The starting design was a helical minibinder of 68 residues, modelled against a cytoplasmic protein from Bowmanella.

Target: MQLAVNELKVRSKKLLKEIREGQMPSWLSQSPHVQNEDWQLKHCQTLLARRLGFKDWHHAKQVLSGSLPLEQGADFGTFWYENACGSLVNLWFAHYAQAREMLSDPRYCLYPYKHQFVVAEPVYADILGLPAPDTFDWQRLSRNLLEGYPSEAWDKLALVRLEYKLGRITGC

Starting design: MTIEEQLEKLVEMSREELMALSFEEKAEAFKIFNEVYFELVKEGDTEAIEIFKVKGNRVRSILTEDDQ

Co-folded model of the target and the binder:
């Protein structure tokens, strides 16, 4: 899986260039402790990783490159969640097997949230900037971001999600 | 105990009590919320669904903080 992780690397380099040219993004300029540091690539990588809902750069790279171990309790961070999702009635599960059973209804998709599982209707995907669940990439994943990890279809959806969350490449 | 009474009990639990739930007790709590939601959808009562969301929001938020 290379699309999402490579895009994140590109955006980290662009952020660094913009900061060094005096163009601090508004969401970053509201963090005073950051403005007192000598900016390097590793700092930009960490900031963007956290903005995407990962703990740090290592976590983001592990998840987005397809290297996250899927043993019980795998941590996907909050990458597949937005605050607006909290206004929905989502189906929450601590047990993967119970969440997976809900996918017999073709309306539902399964999303990781930290070590837990969310099953939700199509409006959840829309909030994340994702295509409708009946699209090709969702169908290749069987609407399941756990069981479909890692894969080319997962990587394509992760890129779409990443681009939605971070915005256009020309405007950080 | 009815599913509504189980939900009410959950809604009135303190943060400390909710954080102390075992993994299996947390799984049961999510199941209770899911079952109440499905019953409200069957009834088609949109206003009751909105009240359900507001009433349970604190508990669901706390239970999703603990990923152990």

The binder's third helix lay along a target strand and its flanking loops. At one end, binder F23 and E24 met target H95. In the middle, binder F30 rested against target W92, F93 and Q116, and binder N34 hydrogen-bonded to the backbone of W92. Further along, binder F38 touched target L91 and M102, while binder Y37 joined F52 and K53 of the fourth helix around target V89.

All structures and binding outcomes here were computed, and none was measured.

## Variant 1: F23Y

The first change, F23Y, added a hydroxyl to a binder ring that lay against target A94 and H95. Predicted affinity fell sharply. The binder could no longer be placed reliably, perhaps because this loop left little room for a polar group at the ring's tip.

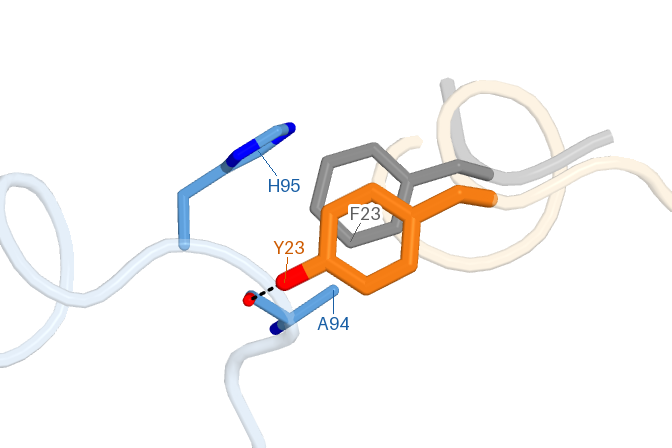
Binder change F23Y, with the old side chain in gray, the new one in orange, and target A94 and H95 in blue. In every panel, a dashed line is a polar contact in that particular model; a bond that most other predictions lack is treated as absent in the text.

## Variant 2: A27S

Here A27S was examined, at a binder position that grazed target A94 and H95. Predicted binding was enhanced, and the change was kept. Serine also brushed target Q98, and binder Y37 gained contact with target L91. A small hydroxyl may have suited the polar surroundings, although no new hydrogen bond appeared.

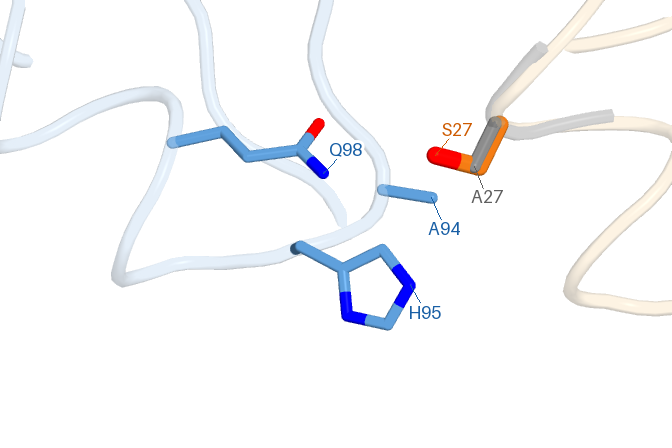
Binder change A27S beside target A94, H95 and Q98.

## Variant 3: F23H

F23H put a smaller, polar ring in place of the phenylalanine against target A94 and H95. This binder was expected to bind less avidly than the best design so far. Histidine touched A94 and hydrogen-bonded to its backbone but lost H95. Elsewhere, packing against target L88 and L91 dwindled, while a hydrogen bond to target K114 formed. The new bonds apparently did not repay the lost packing.

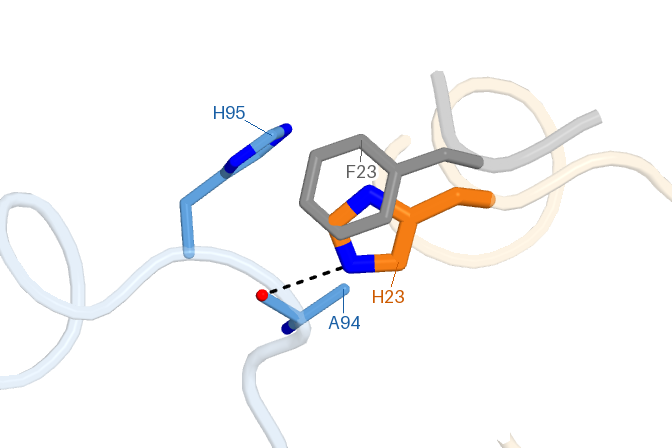
Binder change F23H beside target A94 and H95.

## Variant 4: K26T

K26T shortened a binder lysine that only skimmed target Q116. The modelled interaction was essentially undisturbed, and the change was not kept. Threonine made the same faint contact, suggesting that lysine's length and charge mattered little here.

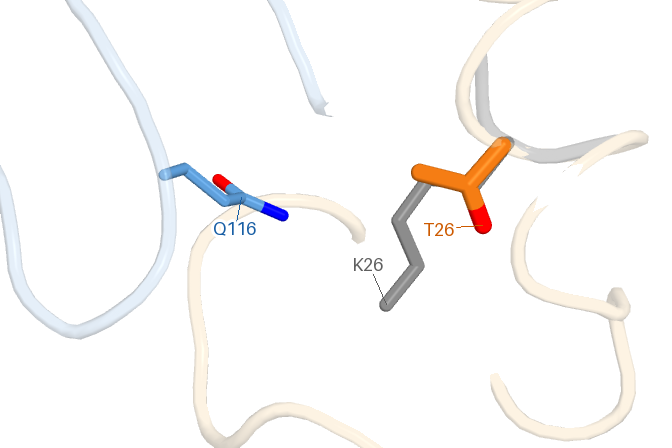
Binder change K26T near target Q116.

## Variant 5: F38Y

F38Y added a hydroxyl to the binder ring resting on target L91 and M102. It was a loss for predicted binding. Tyrosine kept both neighbours, so the contacts did not explain the result, though holding a hydroxyl against nonpolar side chains can be costly.

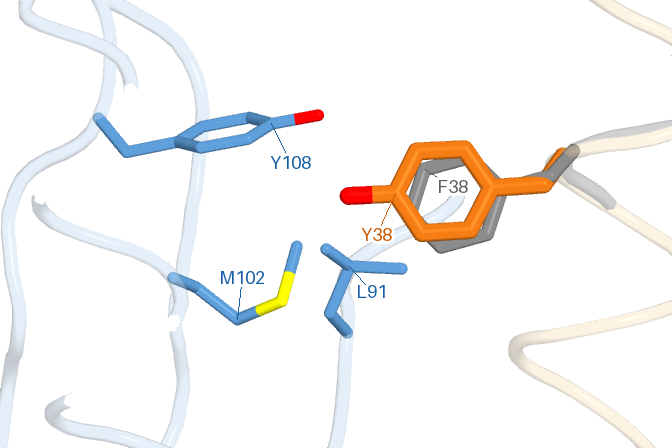
Binder change F38Y with target L91, M102 and Y108.

## Variant 6: E24K

Through E24K, the binder exchanged a glutamate that hydrogen-bonded to target H95 for a residue of opposite charge. Its computed affinity fell steeply. No dependable bound arrangement emerged, plausibly because a lysine side chain cannot accept a hydrogen bond from histidine as a carboxylate can.

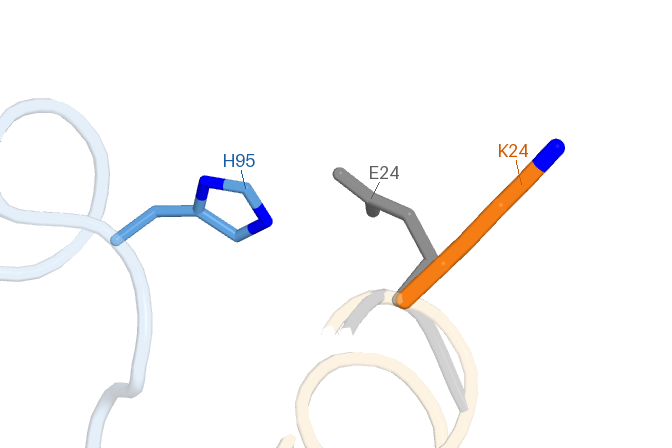
Binder change E24K near target H95.

## Variant 7: E24D and Y37F

Two changes were examined together. E24D shortened the binder's link to target H95, and Y37F removed the hydroxyl from a ring lying on target V89 and L91. Predicted binding was greatly diminished, and the binder's placement became uncertain. Aspartate may have fallen short of H95, but either of these conservative changes could have been responsible.

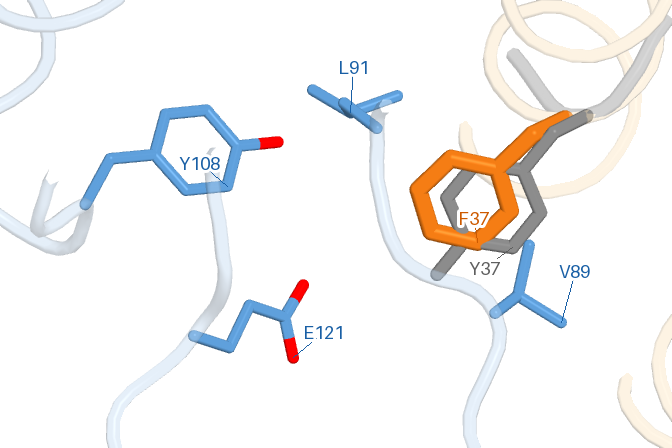
Binder change Y37F with target V89, L91, Y108 and E121.

## Variant 8: F30R and R60N

F30R replaced the binder ring against target W92, F93 and Q116, while R60N shortened an arginine that grazed W92. The variant was expected to bind far less avidly than the best design so far. It yielded no trustworthy complex. Placing a charge in an aromatic patch seemed the likelier cause, though R60N was never tested alone.

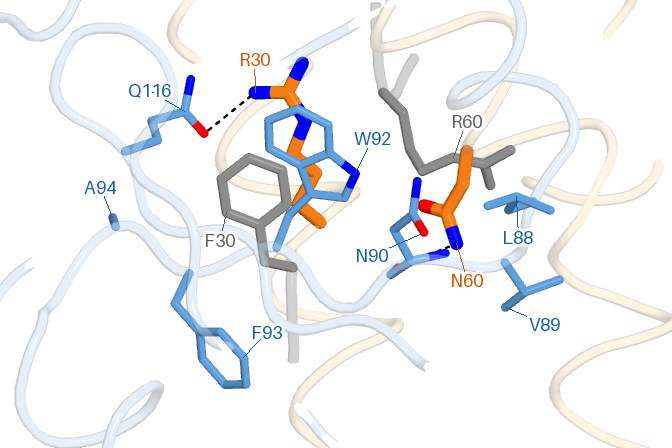
Binder changes F30R and R60N, with target residues including W92, F93 and Q116.

## Variant 9: L63F

L63F enlarged a binder residue whose backbone hydrogen-bonded to target Q116. Due to this change, the modelled interaction was undermined. The bond gave way to a glancing contact, although binder N57 and T64 gained hydrogen bonds to target G86 and K114, respectively. The bulkier ring may have nudged the fourth helix into a poorer fit.

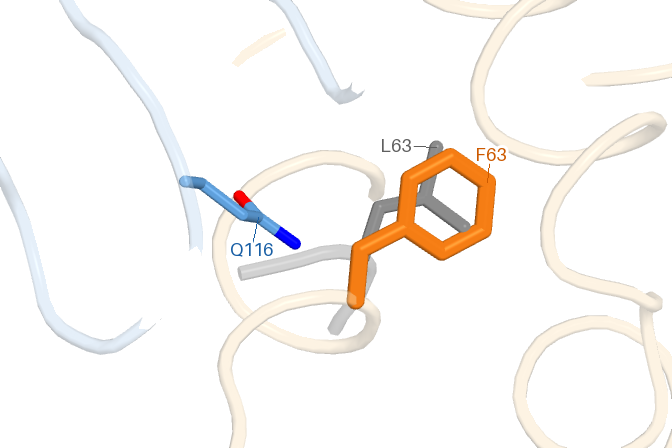
Binder change L63F beside target Q116.

## Variant 10: K31L

K31L replaced a binder lysine that lightly touched target Q98. It was a gain for predicted binding and was carried forward with A27S. Leucine settled against target F93 and Q98, probably covering nonpolar surface that lysine had left unused. That seemed to outweigh losing binder Y37's contact with target L91 and binder L63's bond to target Q116.

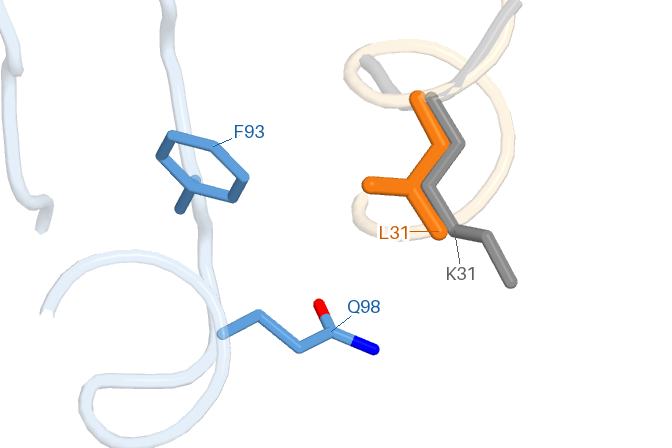
Binder change K31L beside target F93 and Q98.

## Variant 11: S27M

The binder was next modified through S27M, at the serine that skirted target A94, H95 and Q98. Predicted affinity dropped heavily, and no convincing placement was found. Since alanine and serine had both fitted, the space was probably too tight for methionine.

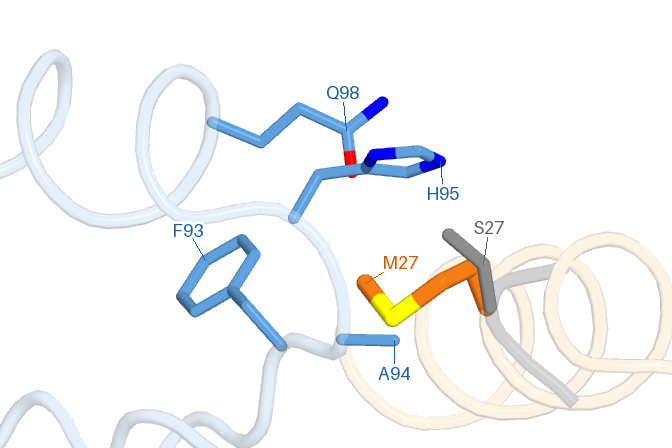
Binder change S27M, laid onto the earlier design's pose, with target F93, A94, H95 and Q98.

## Variant 12: F38Y and N57I

Here F38Y was paired with N57I. Binder F38 had rested on target L91, and binder N57 had brushed target G86. Predicted binding was diminished. Neither new residue held a lasting contact, and other contacts were reshuffled, with binder R60 no longer packed against target W92. The result agreed with the earlier test of F38Y alone, leaving the role of N57I unclear.

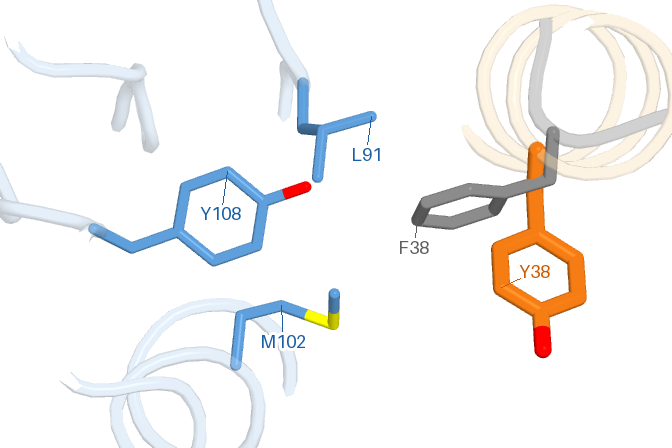
Binder change F38Y near target L91, M102 and Y108.

## Variant 13: E24Y and F30I

E24Y removed the binder carboxylate bonded to target H95, and F30I removed the ring against target W92, F93, A94 and Q116. This binder was predicted to bind much less avidly than the best design so far. Its position on the target was unresolved. Either lost interaction could have accounted for that, and the two could not be separated.

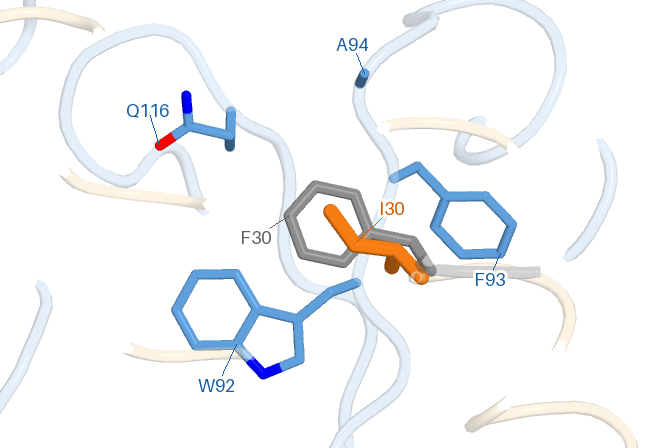
Binder change F30I, laid onto the earlier design's pose, with target W92, F93, A94 and Q116.

## Variant 14: F30Q

F30Q alone put a polar amide in place of the binder ring touching target W92, F93, A94 and Q116. The modelled interaction was severely undermined. Glutamine still touched W92 and hydrogen-bonded to Q116, as did the backbone of binder L63, but it lost target F93 and A94. Broad aromatic packing was apparently worth much more here than added hydrogen bonds.

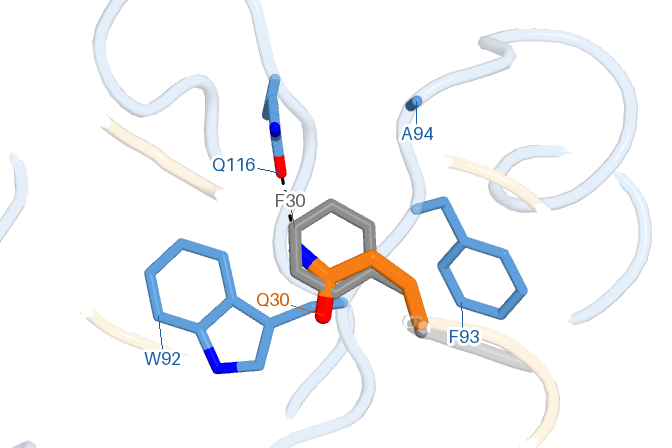
Binder change F30Q with target W92, F93, A94 and Q116.

## Variant 15: M19R

M19R altered a residue in the binder's second helix that had no persistent contact with the target. It was a gain for computed binding and was kept. Arginine made no lasting contact either, and binder D67 lost its packing against target H115, so the contacts offered no explanation.

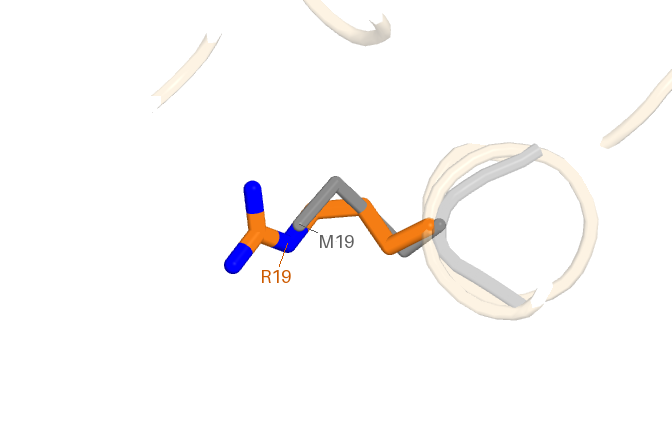
Binder change M19R, with no target residue close enough to be drawn.

## Variant 16: F33R and F38L

F33R replaced a binder ring with no stable target contact, and F38L trimmed the one lying on target L91. Predicted affinity rose, and both changes were kept. Binder R33 lay against target V89 and hydrogen-bonded to the backbones of V89 and N90, while binder L38 still touched target L91.

Nearby, binder N57 and R60 gained bonds to the target backbone at L88 and G86, respectively, as binder K53 lost its bond to target S87. Arginine's reach and hydrogen-bond donors probably suited the loop's carbonyls, but neither change could be credited alone.

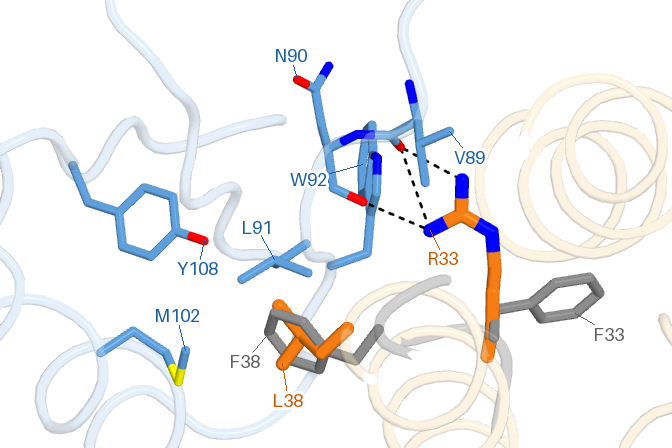
Binder changes F38L and F33R with target V89, N90, L91, W92, M102 and Y108.

## The final design and what the target favored

Variant 16 was the best overall. It carried M19R, A27S, K31L, F33R and F38L, and was predicted to bind far better than the starting design, through a confidently modelled interface.

Final design: MTIEEQLEKLVEMSREELRALSFEEKSEAFLIRNEVYLELVKEGDTEAIEIFKVKGNRVRSILTEDDQ

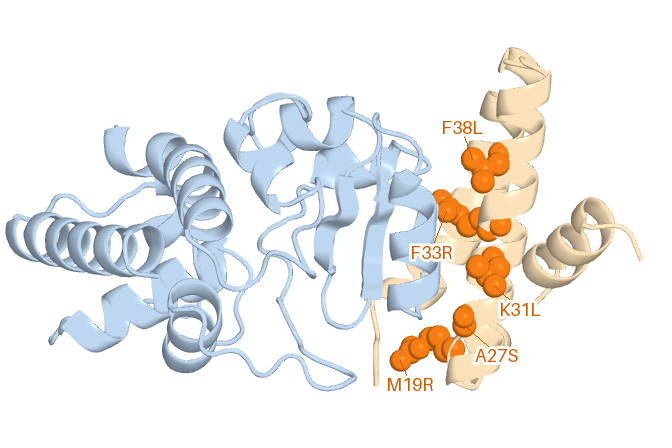
The final complex, with the target in pale blue, the binder in pale orange, and side chains that differ from the start as orange spheres.

The predictions favored nonpolar packing along the target strand from L91 to F93, with hydrogen bonds on either side. On the binder, that meant phenylalanine at 30, leucine at 31, and leucine or phenylalanine at 38. Around target H95, they favored binder F23, E24 and a small residue at 27, preferably serine.

At the other end, the best design reached the target backbone between G86 and N90 with the donors R33, N57 and R60, though their separate contributions were not established. Binder N34, F52, K53 and T64 stayed in the interface but were never varied, and R19 was favored for no evident structural reason.

The predictions argued against tyrosine at binder positions 23 or 38, histidine at 23, charge reversal at 24, a polar side chain at 30, and much added bulk at 27 or 63. At both 23 and 30, they favored keeping a well-packed phenylalanine over trading it for a new hydrogen bond.